Editing a minibinder against a fibronectin type-III domain-containing protein

The target is a fibronectin type-III domain-containing protein from Plakobranchidae, and the sequence used here may be a single domain of it.

Target sequence: MSHKYLTYAGCPENEEIERPRNYVEMISGIDTWAMYGIRISATDPDNHGSLSVNLGSPVVLRVAVQVMRDPQKAPQCIFAYCWTNIKTEDNPCGIWKEIFLPFIPCESSTVHGDENILQYIYQGYVMPINSSTYRVTFLLKWNHLMVWLNDFRDDGFVNVL

Starting binder, 63 residues: MASFMYKGRPLEEYSEKELDDILAFHRQQLAAMEEGSDAHDRRALQKFIEQLEAARERARRRQ

Predicted complex (target, then binder):
């Protein structure tokens, strides 16, 4: 007897993966730190990096955001997401979709040696339903600014064994 | 669904009080969103709050 996830015949393995293309065109080459005092400083998995987990284990997705101290850059003013094609119970076809990354207060800090630079941690997770190699990338949103990690050029990888 | 995790722990490992604290921050975040803010961000935050509220109810039942 096949499970629902095993019978999703409308999800070809080599289906063209569409990320959202209708976002406001980011100004390529703009240093968001210099211009706006905000940046993605680290991710897990990082770009070009890989994370391996066993099927049945959650994938933890994490982004570190650095800001220049500013009341308009408080953690509640910032939204972070992972975009991924990981197949899950509610996304069994592995269409690229957004995973919300909530703020994690206990792990936020000042950057070492500079009290005017704060670091915030945003972290979420997904539960994969199939073994495969998947891709992830990260998005930061603040005050109508959208910052994709490496302008969509370099994804991280998740290997579900 | 698999359990939602927060700070590396499944939500069912948090007490009702701990979940209240997590909820308080995110409810404040939602309330602080200006009119005209991105509806997508608002909905994503609302869904997370709904997950926290469900976990809080489960924690209350375990007491």
């Amino acid at each position: 007897m096949s499970h629902k996830y095993l019978t999703y015949a409308g999800c070809p393995e080599n289906e063209e993966i569409e990320r959202p293309r209708n976002y406001v065109e980011m100004i390529s080459g703009i240093d968001t730190w210099a211009m706006y005092g905000i940046r993605i400083s680290a991710t897990d998995p990082d770009n070009h990096g890989s994370l391996s987990v066993n099927l049945g284990s959650p994938v933890v997705l994490r982004v570190a955001v650095q800001v220049m101290r500013d009341p308009q850059k408080a953690p509640q003013c910032i939204f972070a997401y992972c975009w991924t094609n990981i197949k899950t119970e509610d996304n069994p076809c592995g269409i690229w979709k957004e995973i919300f990354l909530p703020f994690i207060p206990c792990e936020s800090s000042t950057v070492h040696g500079d009290e005017n630079i704060l670091q915030y941690i945003y972290q979420g997770y997904v539960m994969p339903i199939n073994s495969s190699t998947y891709r992830v990338t990260f998005l930061l949103k603040w005050n109508h600014l959208m910052v994709w990690l490496n302008d969509f050029r370099d994804d991280g990888f998740v290997n579900v064994l | 669904m698999a359990s939602f995790m927060y700070k590396g722990r499944p939500l069912e490992e948090y007490s009702e009080k701990e979940l209240d604290d997590i909820l308080a921050f995110h409810r404040q975040q939602l309330a602080a969103m200006e009119e005209g803010s991105d509806a997508h961000d608002r909905r994503a935050l609302q869904k997370f709050i709904e997950q926290l509220e469900a976990a809080r109810e489960r924690a209350r039942r375990r007491q």

The site spans strands and loops of the target. It offers aromatic side chains (F79, Y81, F100 and Y125), a nonpolar loop stretch (P102, F103 and I104) and the charged residues E98 and K141. The starting binder meets it with an N-terminal loop, two helices and the loop between them. All structures and binding outcomes described here come from computation, not measurement. Each trial edits the best design so far, called the baseline, and is compared with it.

Trial 1 changes M to Y at position 33 and A to S at position 44. With these edits in place, the binder is predicted to roughly match the baseline. Between the helices, Y33 rests on target F79 as the methionine does. In helix 2, S44 keeps alanine's contacts with target Y81 and F100 and adds a hydrogen bond to Y81. The pose shifts, however, and binder Y6 and Q29 lose their hydrogen bonds to the target backbone, so gains and losses may cancel. Neither edit is kept.

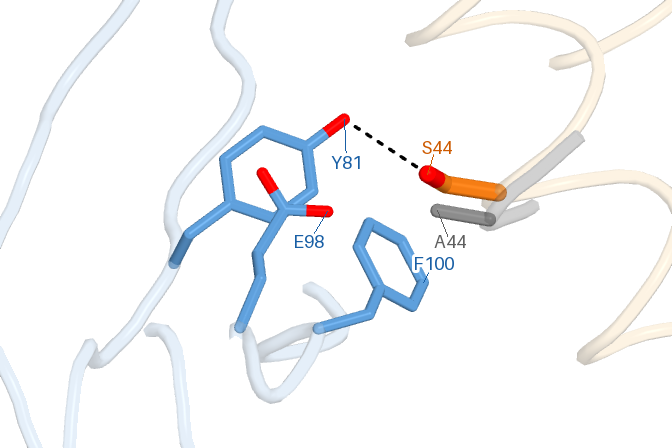
A to S at position 44, with the old side chain gray, the new one orange and target Y81, E98 and F100 blue. Each close-up shows one of several predicted models, with close polar atoms joined by dashes; the description keeps to bonds found in a majority of the models.

Trial 2 changes S to A at position 3 and D to W at position 41. In this variant, the predicted interaction is greatly weakened. Binder S3, in the N-terminal loop, has no stable contact, whereas D41 in helix 2 lies against target F79, hydrogen bonds to Y81 and forms a salt bridge with K141. The variant cannot be placed reliably. A bulky, uncharged tryptophan at 41 is the likelier cause, though the edits are not separated. Both are dropped.

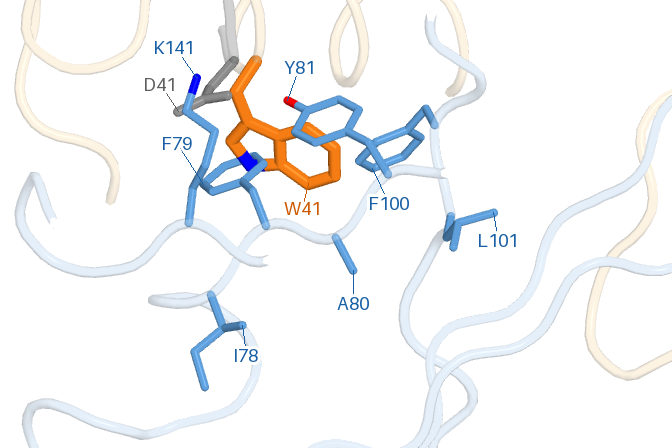
D to W at position 41, overlaid on the baseline pose near target F79, Y81, F100 and K141.

Trial 3 changes K to G at position 7 and F to V at position 25. On assessment, the binder is predicted to outperform the baseline. Loop residue K7 lies against target I104 and C106, while glycine only grazes I104, Q123 and Y125. In helix 1, F25 contacts target P75, Q76 and F103, and the smaller valine contacts F103 and P105. Binder H26 also gains a hydrogen bond to the F103 backbone. Less bulk may let the binder settle against this target loop, but neither edit can be credited alone. Both enter the baseline.

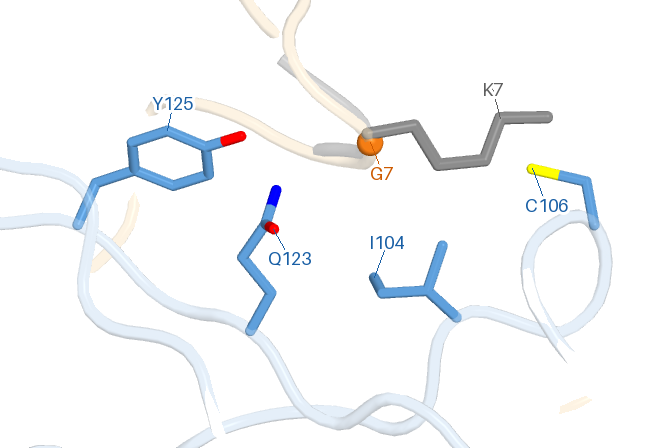
K to G at position 7, with target I104, C106, Q123 and Y125.

Trial 4 changes H to F at position 26. Computationally, this binder binds more favorably than the baseline. The helix 1 residue gives up its hydrogen bond to the target F103 backbone and instead packs against P102 and F103, while binder L45 loses contact with target F100. Aromatic rings sit well against proline and phenylalanine, so covering this nonpolar patch is probably worth more than the hydrogen bond. F26 is carried forward.

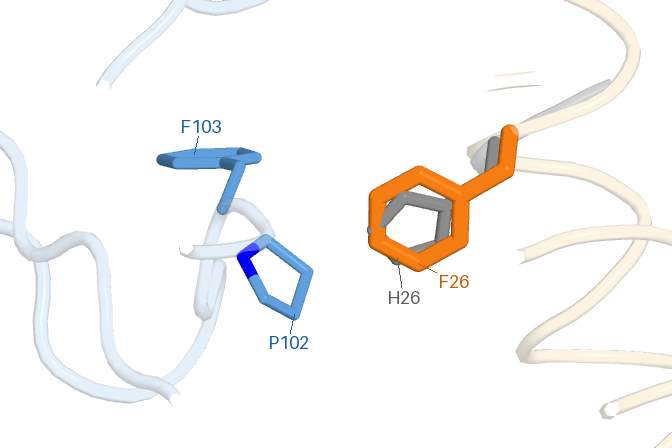
H to F at position 26, with target P102 and F103.

Trial 5 changes G to L at position 8 and D to V at position 41. With these edits in place, the binder is predicted to fall far below the baseline. The backbone of loop residue G8 hydrogen bonds to target Y125, and leucine may disfavor the shape that allows this. Valine cannot reproduce the polar bonds of D41 to target Y81 and K141. No dependable pose emerges to distinguish these explanations, and the baseline stands.

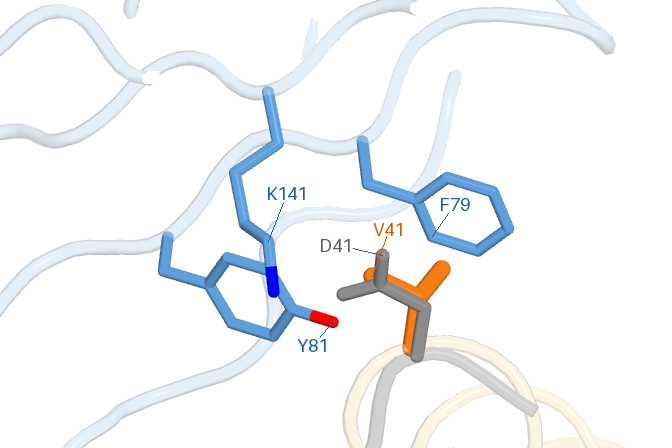
D to V at position 41, overlaid on the baseline pose with target F79, Y81 and K141.

Trial 6 changes Y to K at position 6 and Q to L at position 29. In this variant, the modelled interaction is much weaker. Loop residue Y6 lies on target P102 and I104 and hydrogen bonds to the F103 backbone, while Q29 in helix 1 bonds to the backbone of target Q76. Lysine brings a charge to a nonpolar patch, and leucine removes a hydrogen-bonding amide. Either could matter, and the variant's placement is uncertain. Both are discarded.

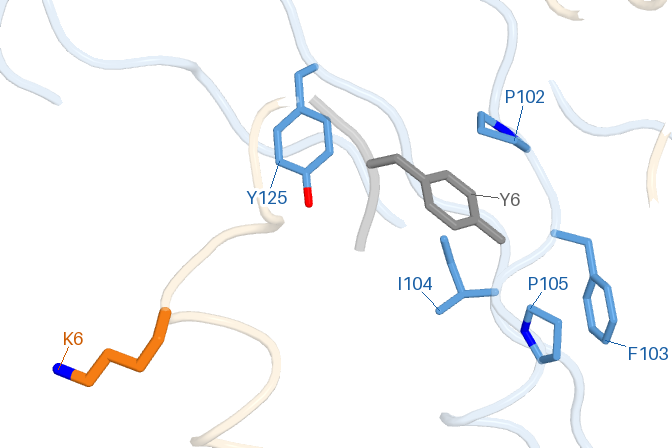
Y to K at position 6, overlaid on the baseline pose near target P102, F103 and I104.

Trial 7 changes A to M at position 44. Once assessed, the binder is expected to perform much like the baseline. Methionine touches the same target residues as alanine, Y81 and F100. There appears to be room for a longer side chain here, without a clear benefit from length alone. The baseline keeps alanine.

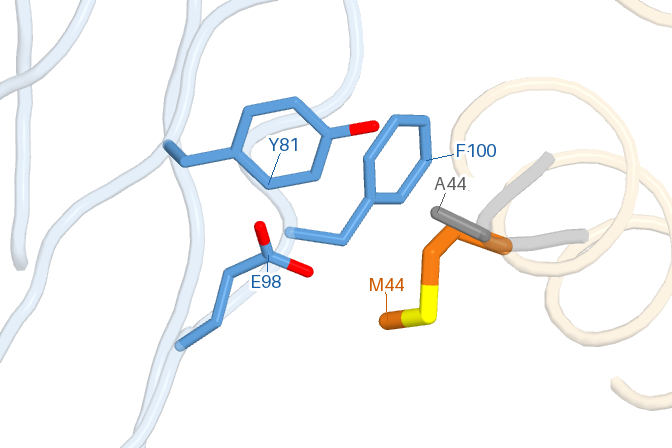
A to M at position 44, with target Y81, E98 and F100.

Trial 8 changes A to S at position 2. Computationally, this binder binds comparably to the baseline. Alanine has no lasting contact from this loop position, and serine only brushes target V126 and M127. A small hydroxyl group probably offers little to those nonpolar side chains. The edit is not kept.

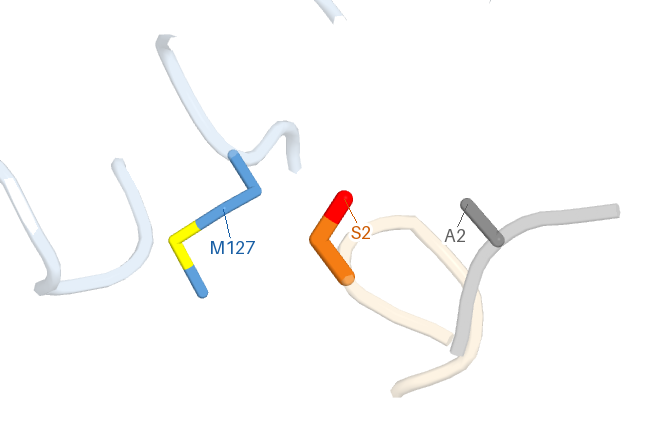
A to S at position 2 near target M127, with the old binder overlaid on the new pose.

Trial 9 changes G to L at position 8 and D to A at position 41. With this pair in place, the binder is predicted to underperform the baseline by a wide margin. It has no trustworthy pose. Alanine is unlikely to crowd target F79, but it lacks the carboxylate that engages Y81 and K141. Because L8 is again present, a disturbed bond to target Y125 remains another possible cause. Neither edit is retained.

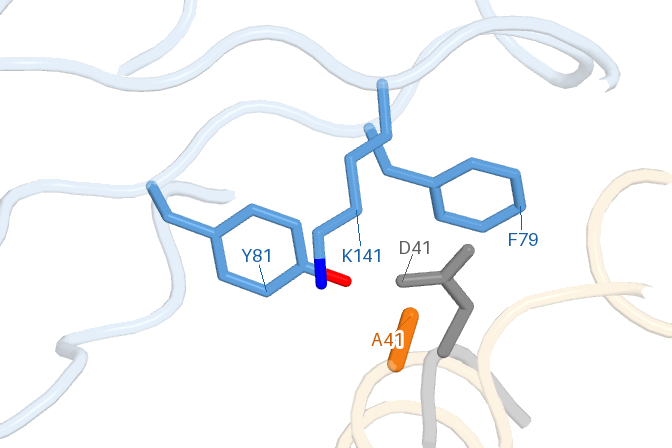
D to A at position 41, with target F79, Y81 and K141.

Trial 10 changes F to V at position 26 and F to Y at position 48. In this variant, the predicted interaction is sharply weakened. V26 loses the ring's contacts with target P102 and F103, whereas Y48 in helix 2 still lies on F100 and P102. Binder Y6 also loses its P102 contact and its bond to the F103 backbone, and new packing by binder H40 and L45 does not compensate. The missing ring at 26 is a plausible cause, although the hydroxyl at 48 may contribute. Both phenylalanines stay.

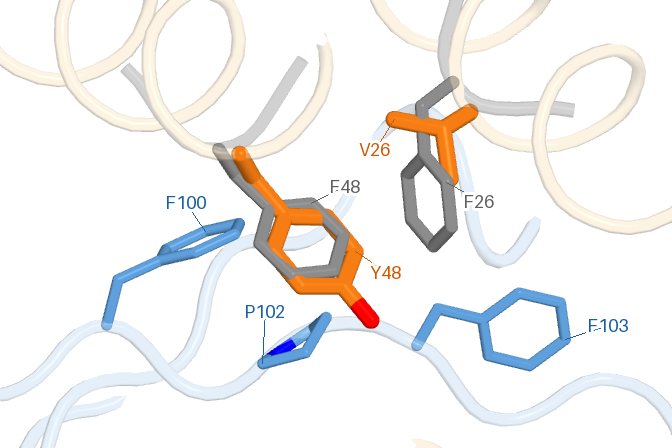
F to V at position 26 and F to Y at position 48, with target F100, P102 and F103.

Trial 11 changes D to E at position 41. On assessment, the binder is predicted to do far worse than the baseline. Glutamate keeps the negative charge and adds just one methylene group, yet no reliable pose results. This single edit suggests that charge is not enough: aspartate's shorter reach seems to fit the arrangement of target F79, Y81 and K141. That reading also agrees with the tryptophan, valine and alanine variants. D41 stays.

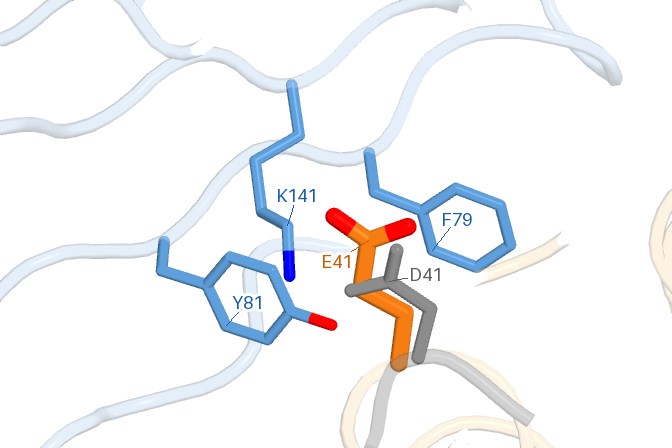
D to E at position 41, overlaid on the baseline pose with target F79, Y81 and K141.

Trial 12 changes M to L at position 5 and A to M at position 44. Computationally, this binder binds about as well as the baseline. Loop residue L5 preserves methionine's packing on target P58 and Y125, and position 44 still meets Y81 and F100. Binder F4 gains contact with target Y125 as G8 loses its hydrogen bond there. These nonpolar swaps seem tolerated, but neither is adopted here.

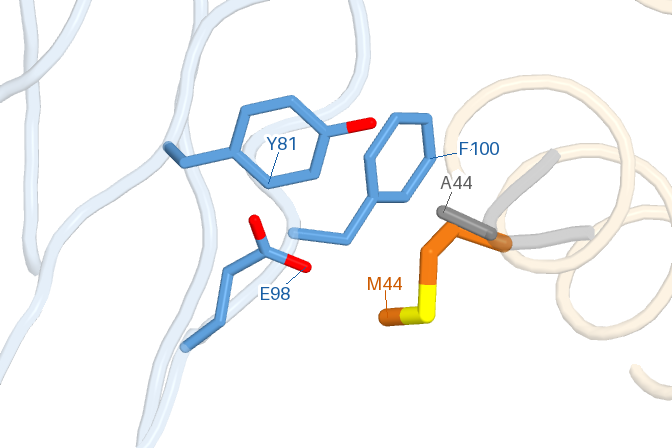
A to M at position 44, beside target Y81, E98 and F100.

Trial 13 changes R to N at position 43. With asparagine in place, the binder is predicted to be about level with the baseline. Neither side chain makes a steady contact from this helix 2 position, which probably explains why removing the charge matters little. The baseline is unchanged.

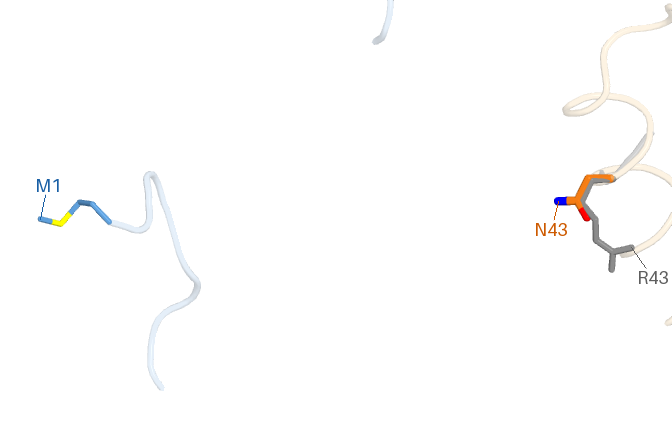
R to N at position 43, with the target's M1.

Trial 14 changes M to Q at position 1. In this variant, the modelled interaction is preserved. The baseline's terminal methionine has no settled partner, and glutamine only skims target E89, apparently too lightly to matter. Methionine remains.

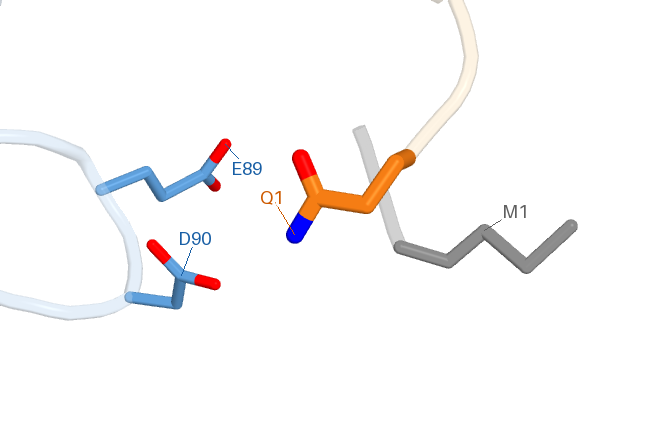
M to Q at position 1, with target E89 and D90.

Trial 15 changes G to A at position 8 and L to T at position 45. When assessed, the binder is predicted to underperform the baseline. A8 loses the backbone hydrogen bond to target Y125. In helix 2, leucine's packing on target F79 gives way to threonine's faint contact with F79 and F100. Binder G7 gains backbone bonds to target Q123 and Y125, and binder H40 meets Y81, but these do not make up the difference. The altered loop or the shorter, more polar residue at 45 could be responsible. Both edits are dropped.

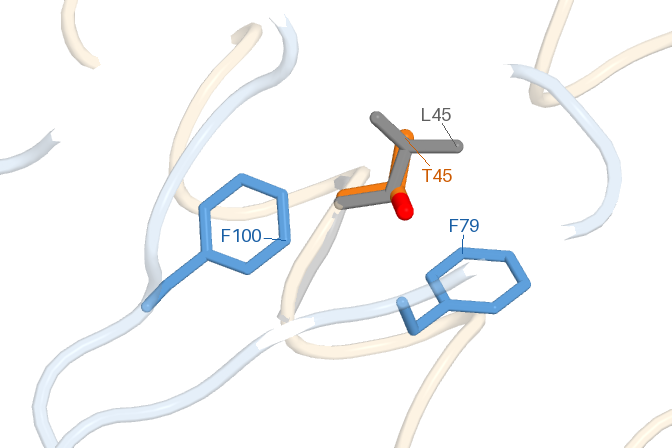
L to T at position 45, with target F79 and F100.

Trial 16 changes A to N at position 32. Computationally, binding is comparable to that of the baseline. Alanine in helix 1 has no consistent contact, and asparagine just reaches target Q76. Their amides could in principle hydrogen bond, but no such bond appears. The edit is set aside.

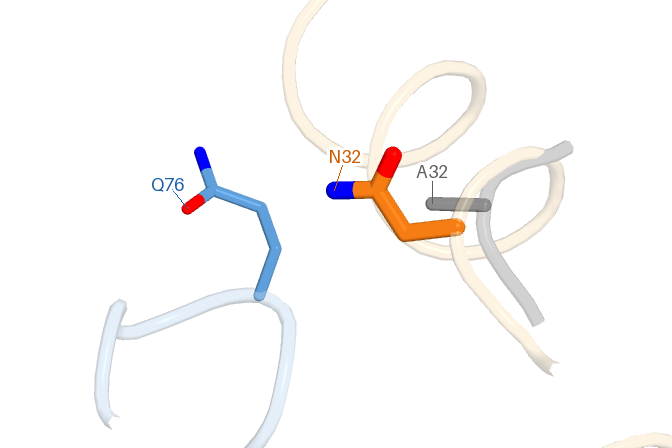
A to N at position 32, with target Q76.

Trial 17 changes R to K at position 9. With lysine in place, the binder is expected to roughly match the baseline. The swap keeps the positive charge at a loop position where neither residue steadily engages the target. Arginine remains.

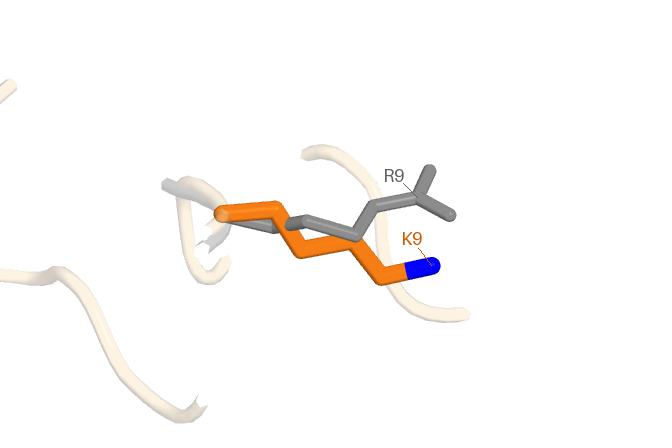
R to K at position 9, with no target residue close enough to be drawn.

Trial 18 changes S to I at position 3 and A to M at position 44. In this variant, the predicted interaction is strengthened. Like serine, I3 makes no stable contact, and M44 keeps alanine's partners, target Y81 and F100. The gains appear elsewhere: binder M1 now packs against target D90 and V126, and binder F4 against P58. Since M44 alone changes little in trial 7, isoleucine probably contributes, alone or together with it. It may shape the N-terminal loop, but its own contacts do not explain the gain. Both edits are kept.

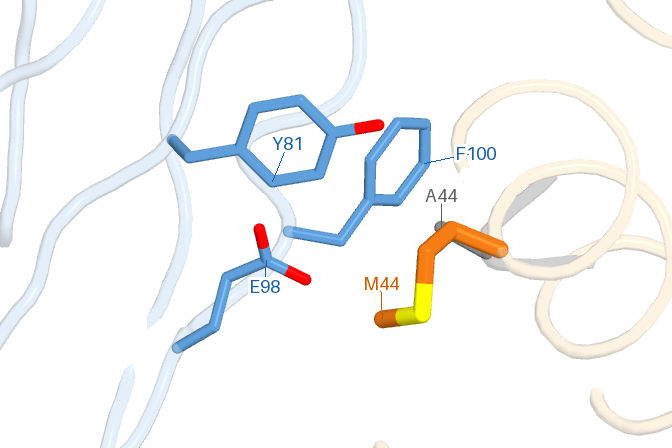
A to M at position 44, near target Y81, E98 and F100.

The best design is the trial 18 variant, which differs from the start by G7, V25, F26, I3 and M44. It is predicted to bind far better than the starting binder, and its interface is modelled with confidence.

Final sequence: MAIFMYGGRPLEEYSEKELDDILAVFRQQLAAMEEGSDAHDRRMLQKFIEQLEAARERARRRQ

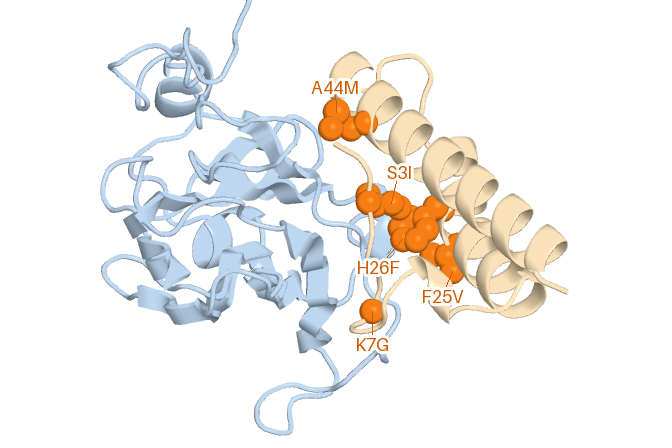
The whole final complex, with the target pale blue, the binder pale orange and the side chains that differ from the start as orange spheres.

Against this target, the predictions favor a precise polar anchor amid nonpolar packing. The anchor is aspartate at binder position 41, which engages target F79, Y81 and K141. Nearby, binder D38 pairs with K141 and H40 bonds to E98, though neither is tested. The packing favors phenylalanine at 26 against target P102 and F103. The best design also keeps Y6, L45 and F48 on the target's nonpolar surface and G8 bonded to Y125, although the evidence for each comes from paired edits.

The predictions also favor the smaller G7 and V25 as a pair, and I3 in combination with M44. Positions 1, 2, 5, 9, 32, 33 and 43 tolerate the substitutions tried without clear gain. The clearest thing to avoid is replacing D41, even with glutamate. The paired trials further argue for caution about removing the rings at 6 or 26, losing the amide at 29, enlarging G8, or adding polarity at 45 or 48.